Target, La-related protein 1A-like from Brassicaceae: MNMRTNTAQNRYDHSTSDQINWPTVGQVQPQLPPPLITSFQPSWFPPPQYSFMSVVDLSDIPNLRRLALRSDLSSRIVSQIEYYFSDENLVRDDYLKSLMDNQGWVDVFFIAEFRRIRGMTDDIDLILRSMGSSTTVEVQVFRLRKRHGWERWIL

Starting minibinder, 68 residues: MSARARFDRVEAAMRPEVAGNPEREARLEELLRRYRRQSILPLAEGNSEAASRELAEILRILVRHRDR

Predicted structure:
């Protein structure tokens, strides 16, 4: 059987990065660069003094924090799903193997209900967009597959 | 057809399958609530009826599993 990744690598467009609400698992508090002096407080906003802060544009701090939180969450999603499709896991994971089709694809809806993934997010699009960066798991529309060697694990 | 109609079709197909089992009923309602909120359905080769059938098959498996 052909060992190539399936010929079409379809994935969701990642252009929706502006107003993203991340589910915060474990109440992560993002750390920003030193220009955010002591502690991050909601009181950063409206004081008119913001016009003279040359190091940090105060209007951008909420966006920078959202980007950092999303980046951390995405990295954790990728690491966990890469583990599921690793040989270390697959040798013991009969349930995940039972979800594979005859080309090794698993619908993301099953992965999203795994307890560790559910604890991170319930957002299917976030999972798929995050997995676009993986070098060991590939994405096709709503499906995930071990990128190399999936043939060993089907059946 | 609309996303709402597709989800309604899936719900109608699944409701008899979980009737009488409160744990499965609750799980079905939770899964459908989340998927409706995201307006995401699996695409099955080019038509909404096949996509609804595919989602129903996935939900059938998910309502029977407890946790992994």
């Amino acid at each position: 059987m052909n060992m190539r990744t399936n010929t079409a690598q379809n994935r969701y467009d990642h252009s929706t990065s502006d107003q993203i609400n991340w589910p915060t698992v474990g109440q992560v508090q993002p750390q920003l660069p030193p220009p955010l002096i002591t502690s991050f407080q909601p009181s950063w906003f409206p004081p008119p003094q913001y016009s003279f802060m040359s190091v940090v544009d105060l209007s951008d701090i909420p966006n920078l924090r959202r980007l950092a939180l999303r980046s951390d969450l995405s990295s954790r999603i990728v690491s966990q799903i890469e583990y599921y499709f690793s040989d270390e896991n697959l040798v013991r994971d009969d349930y995940l193997k039972s979800l594979m089709d005859n080309q090794g694809w698993v619908d993301v809806f099953f992965i999203a209900e795994f307890r560790r993934i559910r604890g991170m997010t319930d957002d299917i699009d976030l999972i798929l967009r995050s997995m676009g960066s993986s070098t060991t798991v590939e994405v096709q529309v709503f499906r995930l597959r071990k990128r190399h060697g999936w043939e060993r694990w089907i059946l | 057809m609309s996303a709402r109609a597709r989800f309604d079709r899936v719900e109608a197909a699944m409701r008899p399958e979980v009737a009488g089992n409160p744990e499965r009923e609750a799980r079905l309602e939770e899964l459908l609530r989340r998927y409706r909120r995201q307006s995401i359905l699996p695409l099955a080769e080019g038509n909404s009826e096949a996509a609804s059938r595919e989602l129903a098959e996935i939900l059938r498996i998910l309502v029977r599993h407890r946790d992994r």

The site on the target was largely helical. It combined aromatic and aliphatic residues (Y84, Y95, L99, F109, F110, F114, I124, F142) with acidic ones (D93, D107, E113, D122) and arginines (R115, R118, R143). The binder faced it with helices 2 and 3 and its C-terminal loop. All structures and binding effects described here were computed, and none was measured.

## Design 1: Q38->E

Q38, in binder helix 2, hydrogen-bonded to the backbone of target D122 and I124 and lay against D123. The Q38->E variant was predicted to bind worse than the starting design, which was kept. It yielded no reliable bound structure. Glutamate cannot donate hydrogen bonds as the amide does, and its charge probably suited this acidic stretch poorly.

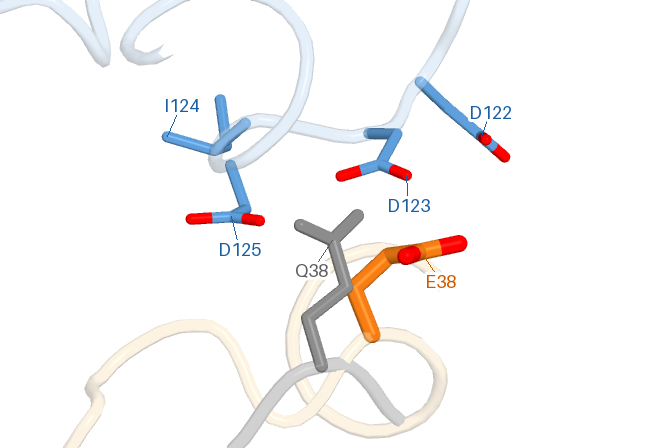
Q38->E near target D122, D123, I124 and D125, with the old side chain in gray, the new one in orange and target residues in blue. The close-ups each come from a single predicted structure, whose polar contacts are dashed; the discussion ignores those that don't recur across predictions.

## Design 2: S39->M

S39, also in binder helix 2, had no consistent contact with the target. All told, the S39->M variant was expected to bind much more weakly and was dropped. Its placement on the target was uncertain, and the contacts did not explain the loss.

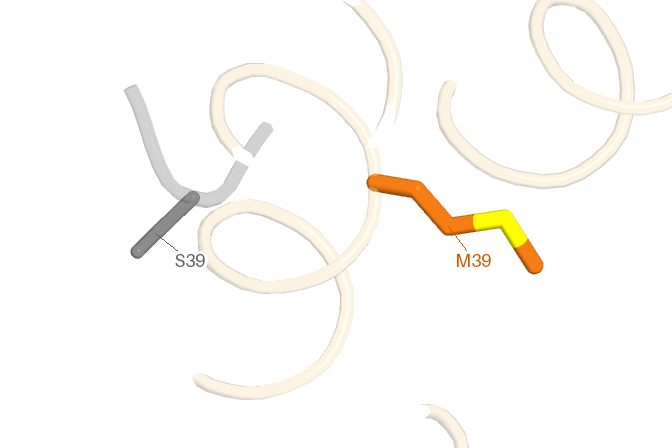
S39->M laid onto the earlier design's pose, with no target residue close enough to be drawn.

## Design 3: R68->L

The binder's terminal R68 formed a salt bridge with target D93, rested against Y95 and F114, and shared a backbone hydrogen bond with R115. The predicted effect of R68->L on affinity was strongly detrimental, so arginine stayed. No dependable complex emerged. Leucine has neither the charge nor the reach to pair with target D93, which may have unmoored the binder's tail.

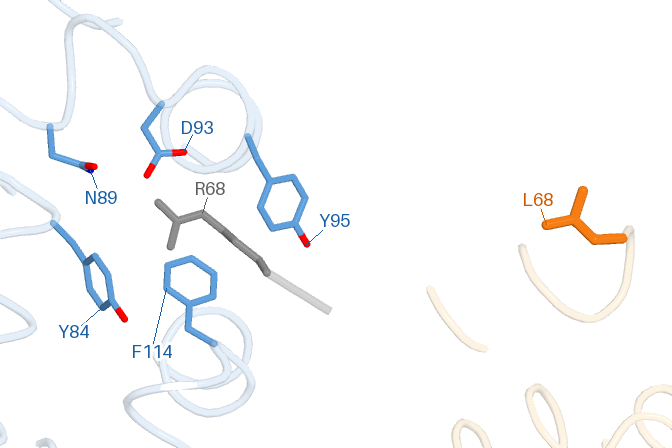
R68->L laid onto the earlier design's pose, near target Y84, N89, D93, Y95 and F114.

## Design 4: E57->R

E57, in binder helix 3, made no lasting contact with the target. For the E57->R variant, the modelled interface bound better, and this design became the running best. R57 formed a salt bridge with target D107. The gain probably came from exchanging a negative charge for a long, positive side chain able to reach that aspartate.

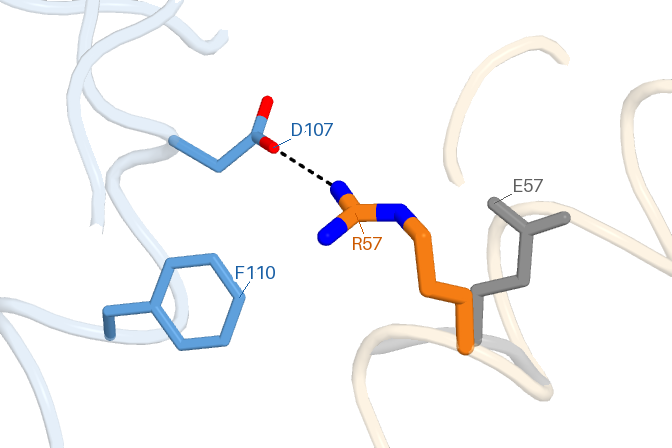
E57->R near target D107 and F110.

## Design 5: P42->M

Binder P42, in helix 2, lay against target F109. Overall, the P42->M variant was predicted to bind much more weakly than the running best and was set aside. It could not be placed on the target with confidence, leaving no contacts to explain the result in this sequence background.

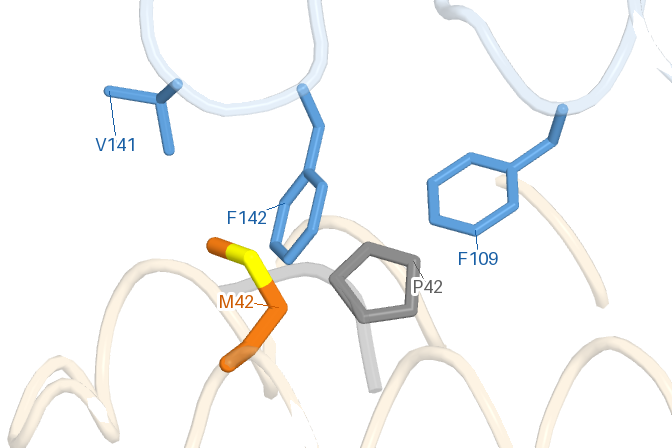
P42->M laid onto the earlier design's pose, near target F109, V141 and F142.

## Design 6: E54->R

E54, in binder helix 3, held its negative charge close to target D107. The computed effect of E54->R on affinity was beneficial, and the new running best carried both R54 and R57.

R54 formed a salt bridge with target D107, although it also sat near the positive R143. The bridges from binder R57 to target D107 and from binder D67 to target R118 were absent in this model. Turning repulsion at D107 into attraction apparently outweighed these costs.

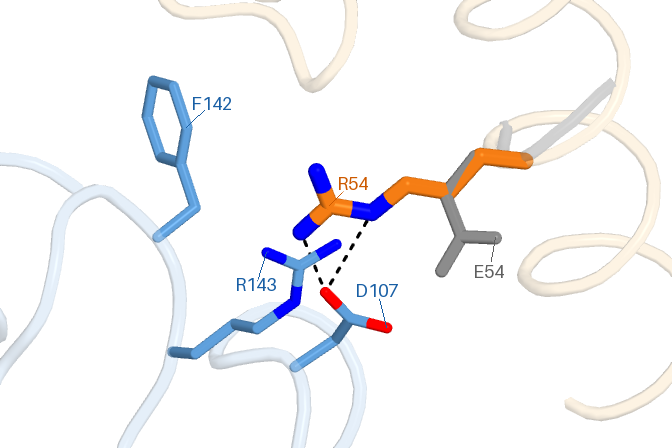
E54->R near target D107, F142 and R143, with the old binder laid onto the new pose.

## Design 7: Q38->E

This replacement was made again, now with R54 and R57 present. Binder Q38 still hydrogen-bonded to the backbone of target D122 and I124. The variant was predicted to bind far worse and was discarded. The binder shifted on the target, and E38 found no stable partner. As in design 1, a carboxylate seemed a poor substitute for a neutral amide beside the target's aspartates.

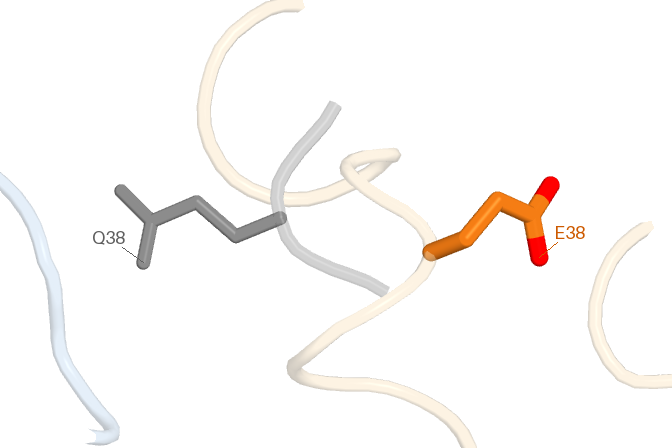
Q38->E with the old binder laid onto the new pose and no target residue close enough to be drawn.

## Design 8: R68->A

In the running best, binder R68 lay against target Y84, Y95 and F114, while keeping its salt bridge to D93 and backbone hydrogen bond to R115. On balance, the R68->A variant was expected to bind more weakly and was not retained. A68 only grazed target Y95. Together with the leucine result, this suggested that the position needed arginine's combination of length and positive charge.

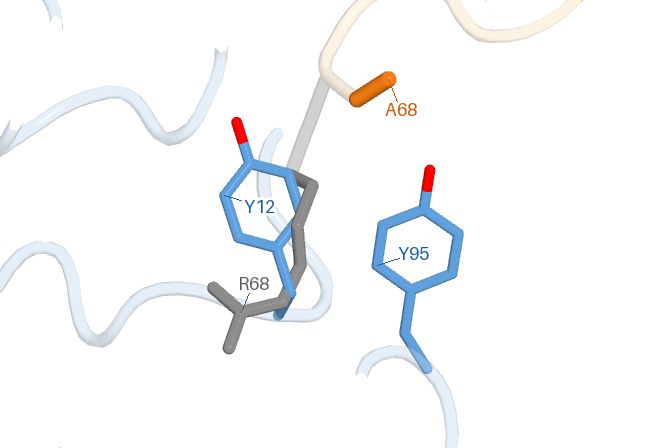
R68->A near target Y12 and Y95, with the old binder laid onto the new pose.

## Design 9: R27->N

R27, in binder helix 2, formed a salt bridge with target E113 while lying near the like-charged R118. The predicted effect of R27->N on affinity was detrimental, and R27 was kept. The short, neutral asparagine made no persistent target contact. The lost bridge was probably worth more than any relief from repulsion.

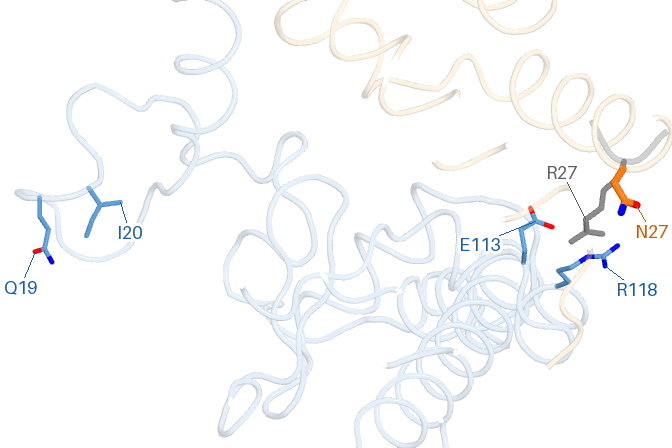
R27->N near target Q19, I20, E113 and R118.

## Design 10: I61->V

I61, in binder helix 3, contacted target L99 and F110. For the I61->V variant, predicted binding was about the same, and the running best was unchanged. Valine, one carbon smaller, still met target F110 but no longer reached L99, suggesting that the L99 contact contributed little.

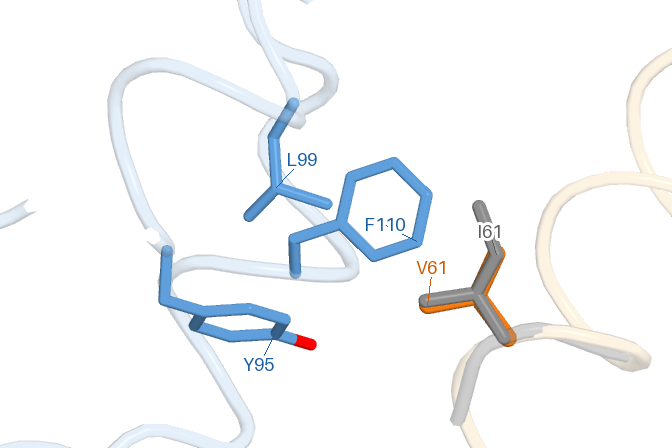
I61->V near target Y95, L99 and F110.

## Design 11: P42->M

Binder P42 still rested on target F109 when this replacement was repeated, this time with R54 in place. All told, the variant was predicted to bind much more strongly and became the running best.

M42 contacted both target F109 and F142, and binder Y35 gained contacts with target A112, E113 and I124. Binder Q38 lost its hydrogen bonds to the backbone of target D122 and I124, and binder I40 left target F142. The flexible, nonpolar methionine plausibly fitted the aromatic patch well, and removing proline may have let helix 2 settle differently.

Only R54 distinguished this sequence from design 5. The benefit therefore appeared to depend on that arginine, perhaps because it steadied helix 3 nearby.

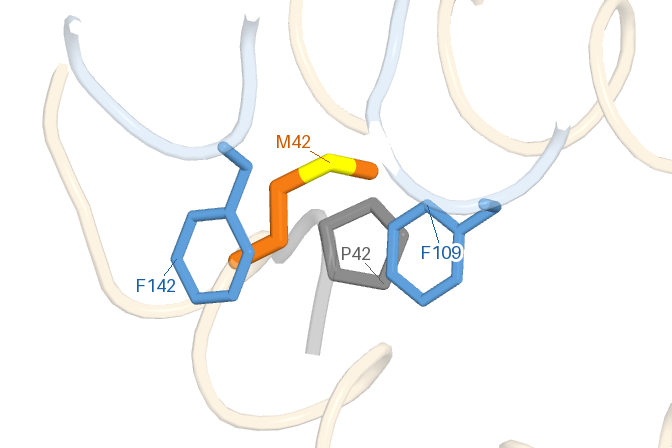
P42->M near target F109 and F142.

## Design 12: R34->N

R34, in binder helix 2, formed a salt bridge with target E113, touched D122 and lay near R118. The expected effect of R34->N on affinity was strongly detrimental, and it was not carried forward. N34 scarcely reached target D122, and the binder moved. Binder Y35 lost target A112 and E113, and binder Q38 lost target F109. The arginine's bridge had probably helped hold the helix in position.

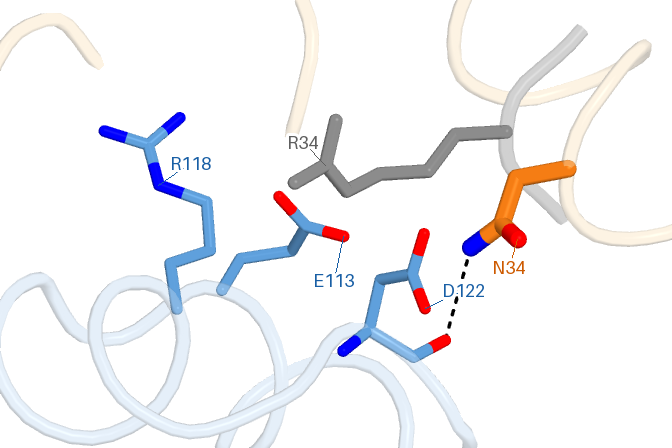
R34->N near target E113, R118 and D122.

## Design 13: L41->E

Binder L41, in helix 2, only brushed target F142. For the L41->E variant, the modelled interface bound about as well as before, so the running best stood. E41 sat near the like-charged target D125, and the salt bridge from binder R57 to target D107, present again in the running best, was lost. The position was probably too peripheral for its charge to matter much.

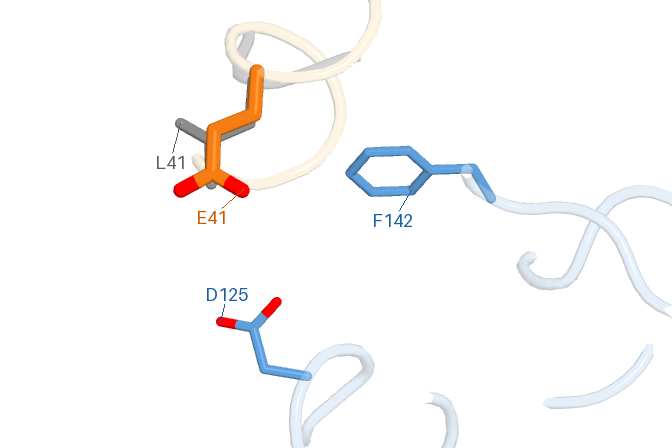
L41->E near target D125 and F142.

## Design 14: L62->I

L62, in binder helix 3, was seated against target F110 and E113. Overall, the L62->I variant was predicted to bind much more weakly, and leucine was kept. No trustworthy bound arrangement was obtained. Isoleucine matches leucine in size but branches closer to the backbone, so the result pointed to a requirement for shape as well as hydrophobicity.

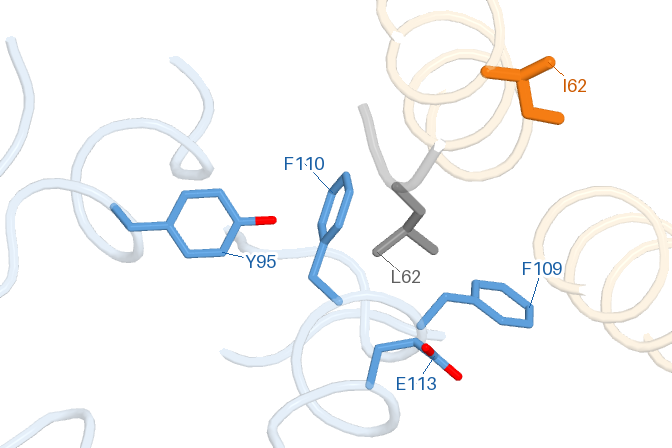
L62->I laid onto the earlier design's pose, near target Y95, F109, F110 and E113.

## Design 15: L31->D

L31, in binder helix 2, rested against target E113. The computed effect of L31->D on affinity was strongly detrimental, and the variant was dropped. Its position on the target was unresolved. Aspartate would remove nonpolar packing and put a negative charge beside the target's glutamate, and either change could have contributed.

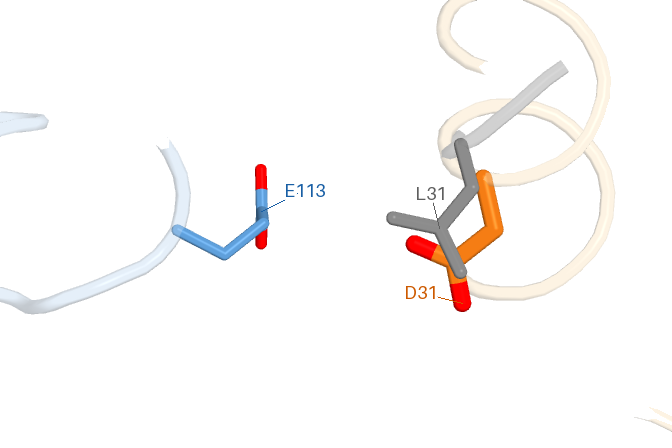
L31->D laid onto the earlier design's pose, near target E113.

## Design 16: L62->F

Binder L62, lying against target F110 and E113, was next replaced with an aromatic residue. The L62->F variant was predicted to bind far worse and was not adopted.

F62 kept both contacts and added target F109, while binder L41 gained target F142. However, binder L31 lost target E113, Y35 lost target A112, and R54 lost its hydrogen bond to the backbone of target V141. The larger ring seemed to make its own contacts at its neighbours' expense.

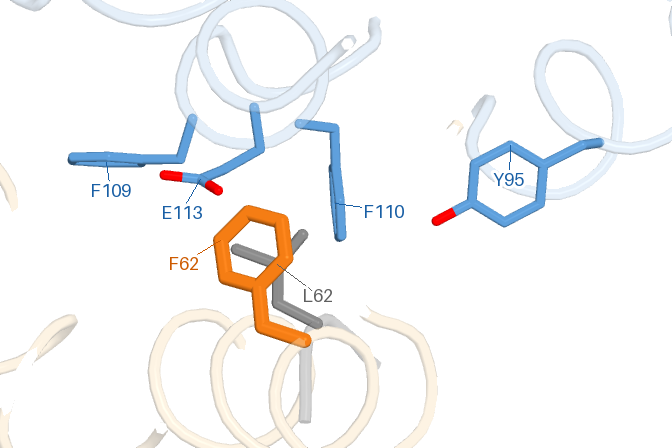
L62->F near target Y95, F109, F110 and E113.

## Design 17: L62->W

Tryptophan was also placed at binder position 62, where leucine met target F110 and E113. All told, the L62->W variant was expected to bind much more weakly, leaving the running best unchanged.

W62 touched target F109 and E113 but not F110. Binder L31 and Y35 both lost target E113, and Y35 also lost A112. Binder L41 and E45 reached target F142 and V141, respectively, while binder E30 came close to the like-charged target E113. As with phenylalanine, the added bulk probably displaced helix 2 from its seat.

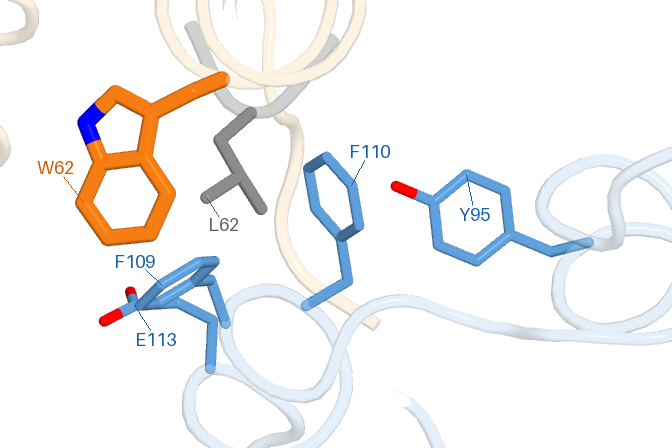
L62->W near target Y95, F109, F110 and E113.

## Overall result

The best was design 11, carrying P42->M/E54->R/E57->R. It was predicted to bind far better than the starting design, and its interface was modelled with confidence.

Final sequence: MSARARFDRVEAAMRPEVAGNPEREARLEELLRRYRRQSILMLAEGNSEAASRRLARILRILVRHRDR

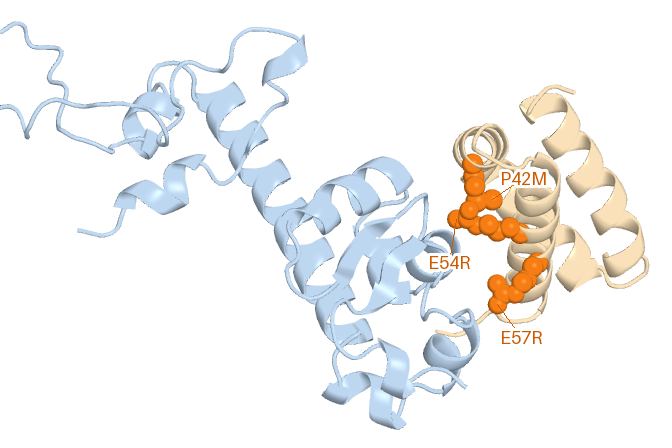
The whole final complex, with the target in pale blue, the binder in pale orange and side chains that differ from the start as orange spheres.

## What the predictions favored

The predictions favored a nonpolar core around target F109 and F110, formed by binder Y35, M42, I58, I61 and L62. Position 62 preferred leucine over both its isomer and larger aromatics, whereas position 61 accepted valine. Methionine at 42 spanned target F109 and F142 but helped only once R54 was present.

Around that core, they favored arginines facing the target's acidic residues: binder R54 and R57 at D107, R27 and R34 at E113, and R68 at D93 and the adjoining aromatics. They also favored keeping leucine at binder position 31, glutamine at 38 and serine at 39, the last for no evident reason.

The changes to avoid, by these predictions, were acidic residues at binder positions 31, 38, 54 and 57, shorter neutral side chains at 27, 34 and 68, and extra bulk at 62. Peripheral position 41 tolerated a negative charge.